The target was a bacterial MutT/NUDIX family protein.

Target sequence: MNKEVRVGVASVILREGLILLGERIGSHGAHTWATPGGHLELGESIEECAKRETFEETGLVVDSMKKLGFTNDIFEKENKHYVTLFVLASCTDGEPQVSEPDKCKQWKWCKLDDLPHPLFLPLTNLLQENPNLSEVT

Starting nanobody, numbered sequentially along the chain: EVKLVESGGGLVQPGGSLRLSCAASGFTIDNYFMGWYRQTPGKQRDLVADIDYDGDTYYGDSVKGRFTISRDNTKNTVYLQMNSLKPEDTAVYYCAAVDDDDWDKRYWGQGTQVTVSS

All the structures and binding effects here were computed rather than measured, so any of them could be mistaken.

## Variant 1: W103D

We began in the binder's CDR3 with W103D, replacing a tryptophan that lay against the target's R6 and H39. In terms of predicted binding, this left the binder on par with the starting sequence, which remained the working design. The aspartate hydrogen-bonded to target H28, and binder D100 gained a backbone hydrogen bond to target K80, perhaps offsetting the lost packing.

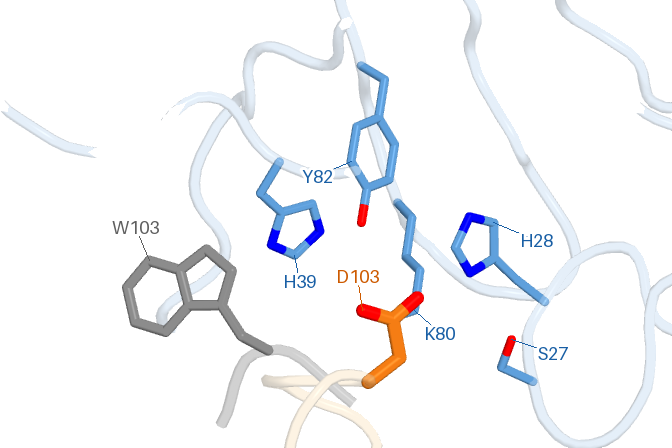
W103D is shown near target H28, H39 and K80, with the old binder laid onto the new pose, the old side chain gray, the new one orange and target residues blue. These views use one predicted model apiece and draw its polar contacts as dashes; the text counts only contacts that most of the models share.

## Variant 2: Y53S and D100Y

Y53S removed a CDR2 ring resting on target E78. D100Y replaced an aspartate that had a salt bridge to target K80 and a backbone hydrogen bond to R6. Together they produced a predicted gain in binding, and both were carried forward. S53 made no lasting contact, while Y100 packed against target E78 and K80 and bonded to K80 through its backbone. That ring plausibly helped, though this variant alone could not assign the credit.

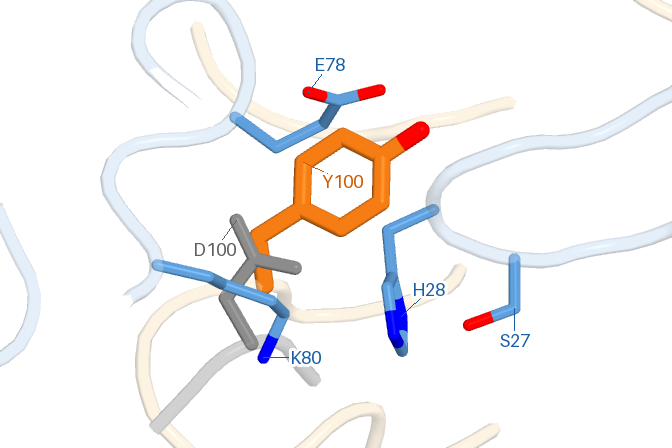
D100Y is shown with target S27, H28, E78 and K80.

## Variant 3: D50F and Y58M

Next came D50F and Y58M in CDR2. Both original residues touched target H31; D50 also hydrogen-bonded to it, and Y58 to target K105. The pair was predicted to make the nanobody bind far worse. No reliable pose emerged, so we could only suspect that those polar bonds were missed.

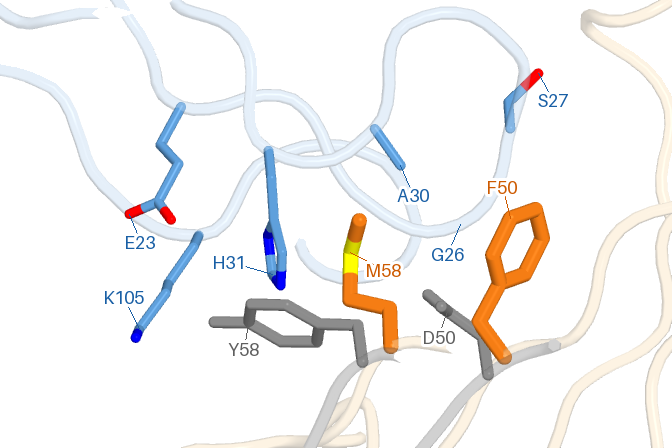
D50F and Y58M are shown with target E23, H31 and K105.

## Variant 4: Y100S and W103Y

Y100S took away the ring on target E78 and K80, while W103Y shrank one that spanned target N2, E4, R6, H39 and Y82. The modelled result was impaired binding. S100 only grazed its partners, and Y103 settled against target H28, H39, K80 and Y82. Lost packing at position 100 was a likely contributor.

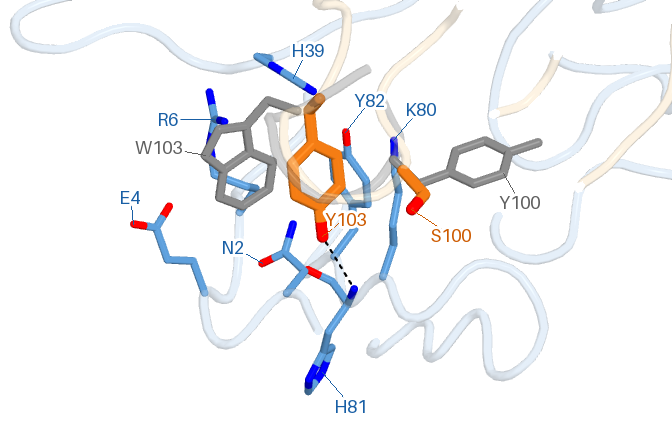
Y100S and W103Y are shown with target R6, H39, K80 and Y82.

## Variant 5: Y100A and D102E

Y100A trimmed the same tyrosine to a methyl group, and D102E lengthened a binder residue with no stable target contact. Relative to the working design, the pair was expected to be detrimental. A100 kept the backbone hydrogen bond to target K80, and E102 found no partner, suggesting that the backbone bond could not stand in for side-chain packing.

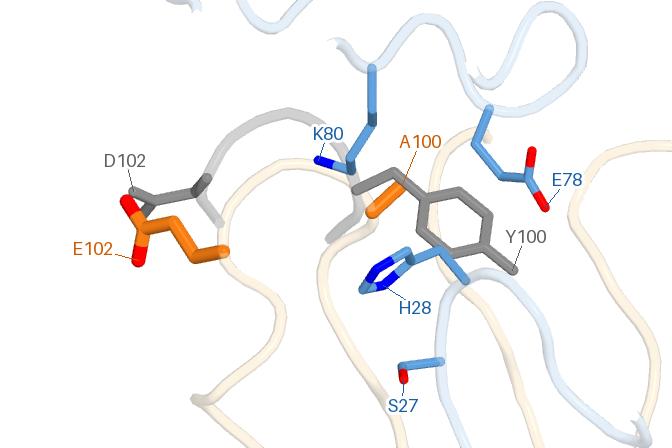
Y100A and D102E are shown with target H28, E78 and K80.

## Variant 6: R106W

R106W replaced a CDR3 arginine that hydrogen-bonded to the backbone of target G26 and formed a salt bridge with target D102. Computed binding trailed that of the working design by a wide margin. Tryptophan still touched both residues but made neither polar interaction. This spot apparently called for arginine's charge and hydrogen-bond donors.

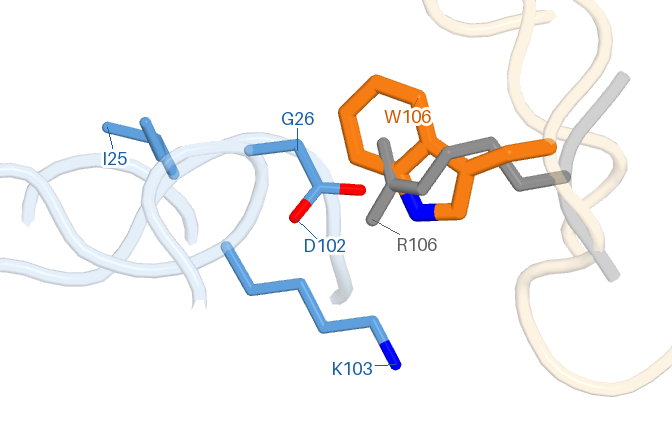
R106W is shown with target G26, D102 and K103.

## Variant 7: S53Y and W103F

S53Y restored tyrosine where serine had no steady partner, and W103F reduced the broad ring lying across target R6, H39 and their neighbours. In predicted binding, this variant was far inferior to the working design. Y53 bonded to the backbone of target K77, but F103 moved onto target H28 and K80, and binder Y100 lost its packing against K80. The two CDR3 rings may have competed, although neither substitution was isolated.

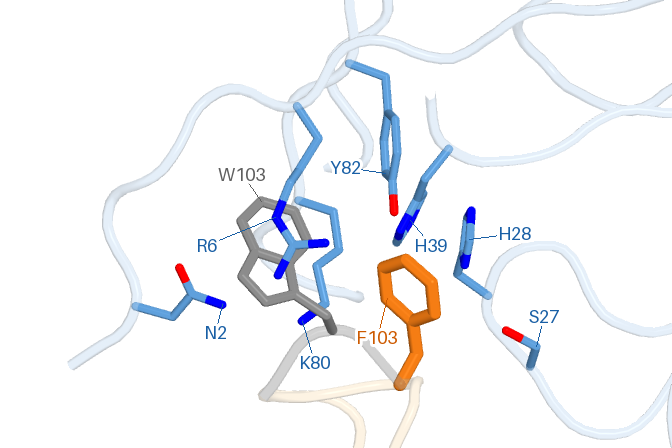
W103F is shown with target R6, H28, H39 and K80.

## Variant 8: W103D

W103D returned, again removing the tryptophan from target R6 and H39, now with S53 and Y100 in the binder. Introduced into this working design, it produced a computed gain in binding and was kept. D103 formed a salt bridge with target R6 and packed against H39, while binder D104 bonded to the backbone of target H28. Some contacts elsewhere disappeared. The same substitution had earlier been neutral, so perhaps Y100 positioned the loop for the aspartate to reach the arginine.

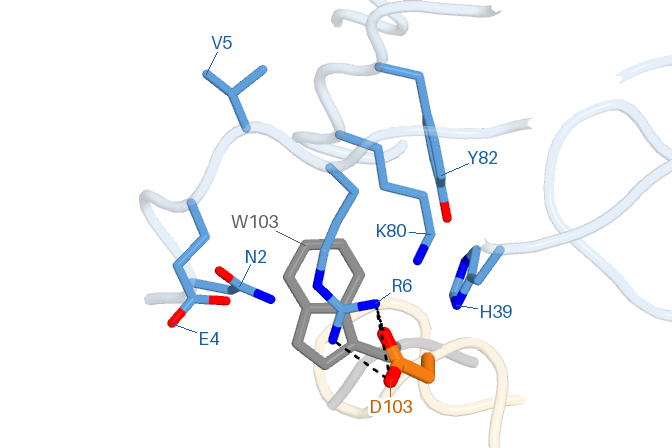
W103D is shown with target N2, R6, H39 and Y82.

## Variant 9: F33Y and D56G

F33Y added a hydroxyl to the CDR1 ring on target A30, and D56G removed a side chain that only brushed target K77. The prediction was that they made the nanobody bind much worse. Y33 reached target G26 and hydrogen-bonded to H31, but binder Y100 came off target H28 and K80, and binder D103 traded R6 for K80. The disturbance to CDR3 may have outweighed the local gains.

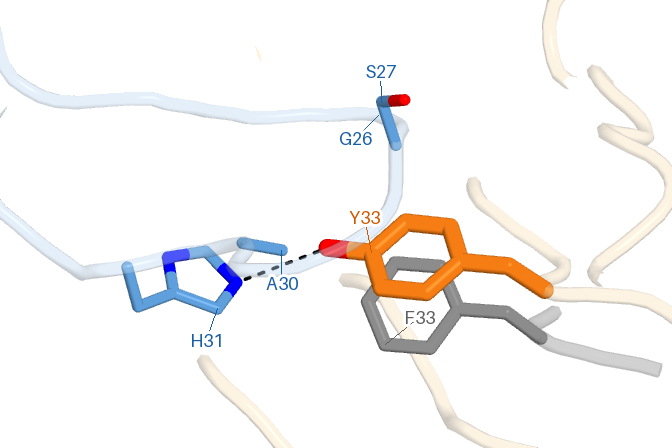
F33Y is shown with target G26, A30 and H31.

## Variant 10: Y100L and K105Y

Y100L exchanged the ring on target H28, E78 and K80 for a branched hydrocarbon, while K105Y changed a binder residue without a lasting contact. Modelled binding was essentially unaltered, and the working design stayed. L100 retained packing against target H28 and the backbone bond to K80; Y105 engaged nothing steadily. A sizeable nonpolar side chain thus seemed adequate at position 100.

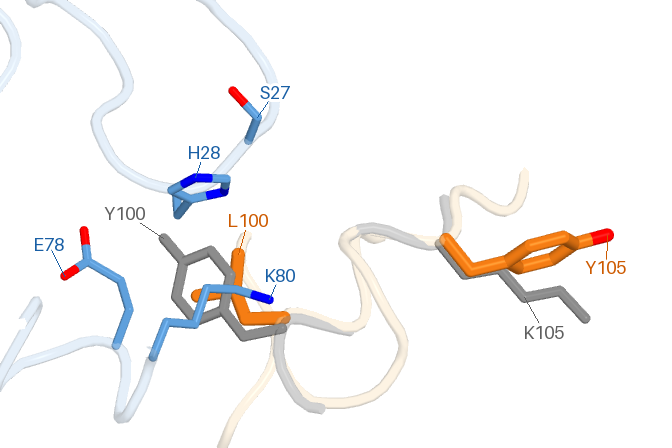
Y100L and K105Y are shown with target H28, E78 and K80.

## Variant 11: F33Y and D54E

Here F33Y, beside target A30, came with D54E, which lengthened a CDR2 acid paired with target K77. The combination was predicted to be strongly detrimental. Y33 again hydrogen-bonded to target H31, and binder Y100 again lost its packing on H28 and K80. E54 merely touched K77, although binder D56 picked up a salt bridge to it. Either substitution could have been responsible.

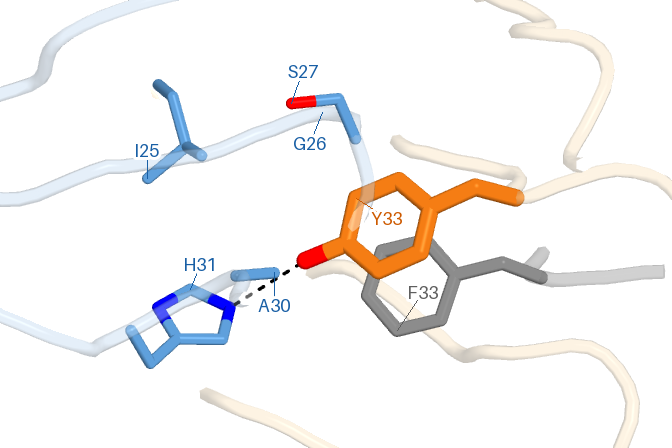
F33Y is shown with target I25, G26, A30 and H31.

## Variant 12: F33T and V98Q

F33T removed the ring from target A30, and V98Q made a CDR3 residue on target G26 longer and polar. Predicted binding fell far behind that of the working design. Q98 still touched G26, but T33 had no steady partner, and binder Y58 lost its hydrogen bond to target K105. Packing by binder Y100 also diminished. The G26 to A30 loop may have preferred nonpolar cover.

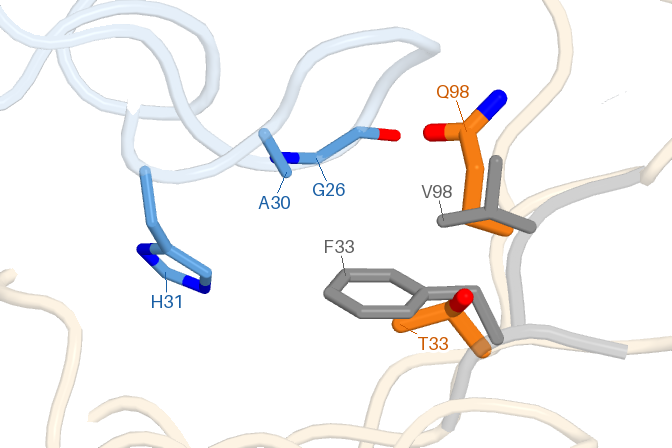
F33T and V98Q are shown with target G26, A30 and H31.

## Variant 13: Y100D and D103W

Y100D and D103W restored the starting CDR3, replacing the tyrosine on target H28, E78 and K80 and the aspartate paired with target R6. For computed binding, this made the binder greatly inferior. D100 formed a salt bridge with target K80, and W103 spread across H28, F75, E78, K80 and Y82. Binder D104, however, lost contacts with target S27 and the H28 backbone. Even extensive tryptophan packing evidently did not compensate.

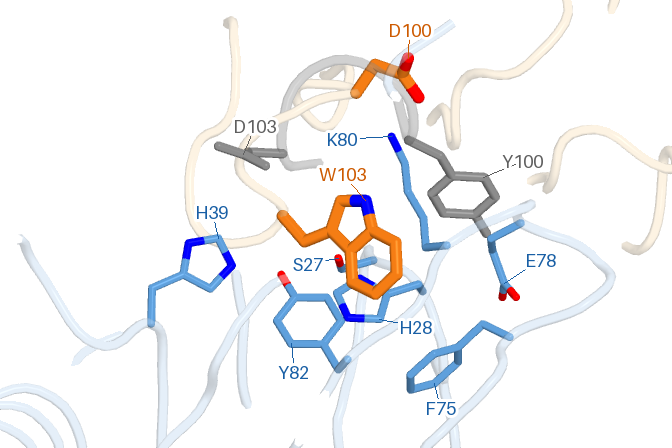
Y100D and D103W are shown with target H28, F75, E78, K80 and Y82.

## Variant 14: Y100D

Y100D then came alone, removing the same ring from target H28, E78 and K80. It produced a large predicted loss in binding. The aspartate kept only the backbone bond to K80, and binder V98 and D104 lost contacts along target G26 to H28. This isolated position 100: its bulk probably helped seat the loop, and an acid near target E78 may also have been unwelcome.

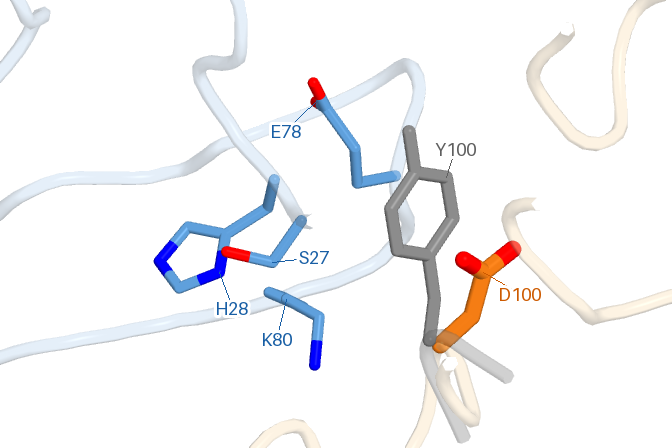
Y100D is shown with target S27, H28, E78 and K80.

## Variant 15: F33Y and S53I

F33Y, at the contact with target A30, was next paired with S53I, at a serine without a stable partner. They were modelled as making the nanobody bind far worse. Y33 shifted to target S27 and the backbone of H28, while I53 remained unengaged. Binder Y100 lost packing against H28 and K80, possibly because Y33 intruded on its space.

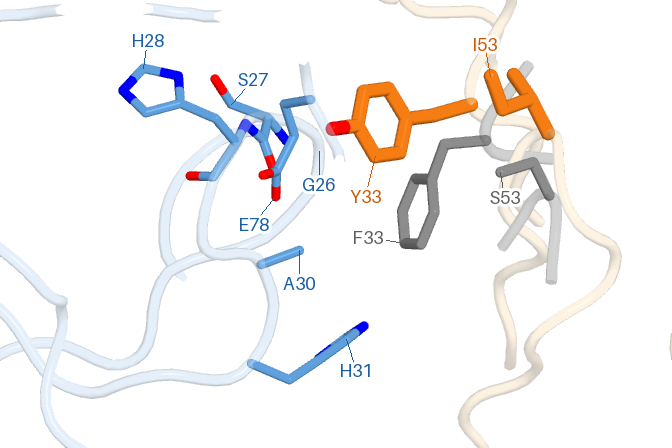
F33Y and S53I are shown with target S27, H28, A30 and E78.

## Variant 16: F33Y and Y58G

This time F33Y changed the ring on target A30 while Y58G removed one that lay against target H31 and hydrogen-bonded to E23 and K105. The computed outcome was impaired binding. The pose shifted, with Y33 along target G26 to H28 and G58 scarcely reaching H31. Losing Y58 may have released an anchor on that side.

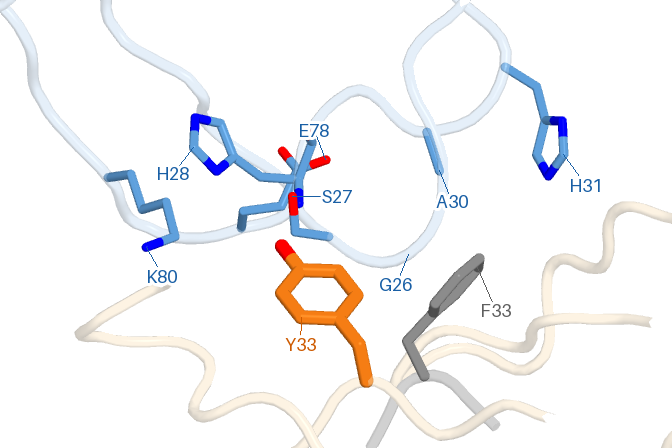
F33Y is shown with target G26, S27, H28 and A30.

## Variant 17: Y32T and F33Y

Y32T changed a CDR1 residue with no steady target contact, and F33Y changed its neighbour on target A30. The pair was predicted to be beneficial, and both entered the working design. Y33 packed against target G26 and A30 and hydrogen-bonded to the G26 backbone, while binder Y37 regained its bond to the backbone of target D102. T32 made no lasting contact. Since every earlier F33Y pairing had fared worse, threonine may have let the tyrosine sit differently, but Y32T was never tested alone.

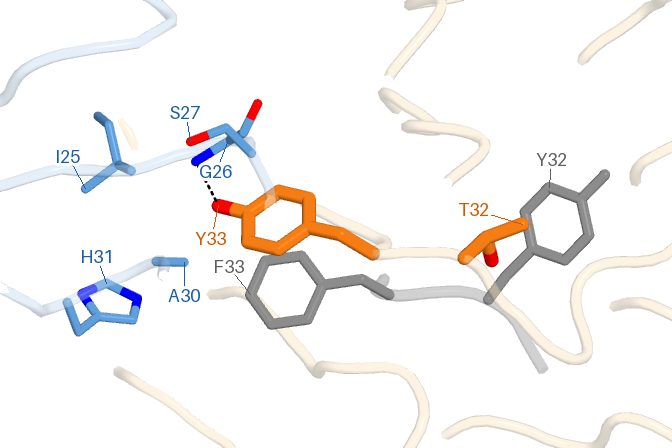
Y32T and F33Y are shown with target G26, A30 and H31.

## Variant 18: Y100N and D101Q

Y100N replaced the ring now lying on target S27, H28 and E78, and D101Q altered a residue that skimmed target M1 and N2. Expected binding lagged far behind that of the working design. Neither new residue held a contact, and binder D103 lost target R6 and H39. This again fitted a need for nonpolar bulk at position 100, though D101Q could have contributed.

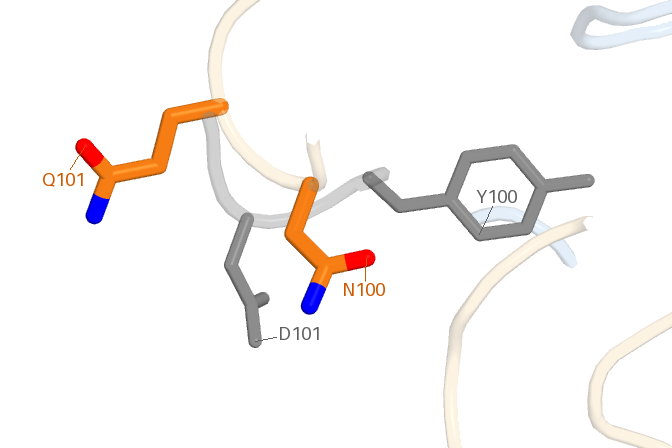
Y100N and D101Q are shown with the old binder laid onto the new pose and no target residue close enough to draw.

## What the predictions favored

The best design was variant 17, carrying Y32T, F33Y, Y53S, D100Y and W103D. It was predicted to bind far better than the starting nanobody, with a confidently modelled interface.

Final sequence: EVKLVESGGGLVQPGGSLRLSCAASGFTIDNTYMGWYRQTPGKQRDLVADIDSDGDTYYGDSVKGRFTISRDNTKNTVYLQMNSLKPEDTAVYYCAAVDYDDDDKRYWGQGTQVTVSS

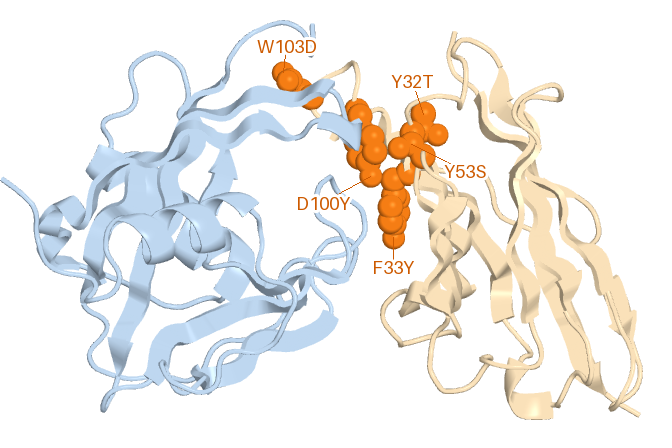
The whole final complex is shown with the target pale blue, the binder pale orange and side chains that differ from the start as orange spheres.

So what did this target want? In the binder's CDR3, the predictions favored a large, mostly nonpolar residue at 100, tyrosine or possibly leucine, against target H28. With Y100 and S53 present, they favored aspartate at 103, facing target R6. They also favored arginine at 106, beside target G26 and D102. Binder D104 linked target H28 and K80, though it was never varied.

Elsewhere, the predictions favored an aromatic ring at binder position 33 over target A30, with tyrosine succeeding only alongside T32. They favored keeping D50 and Y58 around target H31, and the best design retained the acids D52 and D54 at target K77. The framework's Y37, Q44, L47 and W108 completed the interface, untested.

The things to avoid were small or acidic residues at 100, tryptophan in place of R106, and stripping the polar groups from 50 and 58. New contacts often came at the expense of existing CDR3 packing, so each substitution had to be judged together with its neighbours.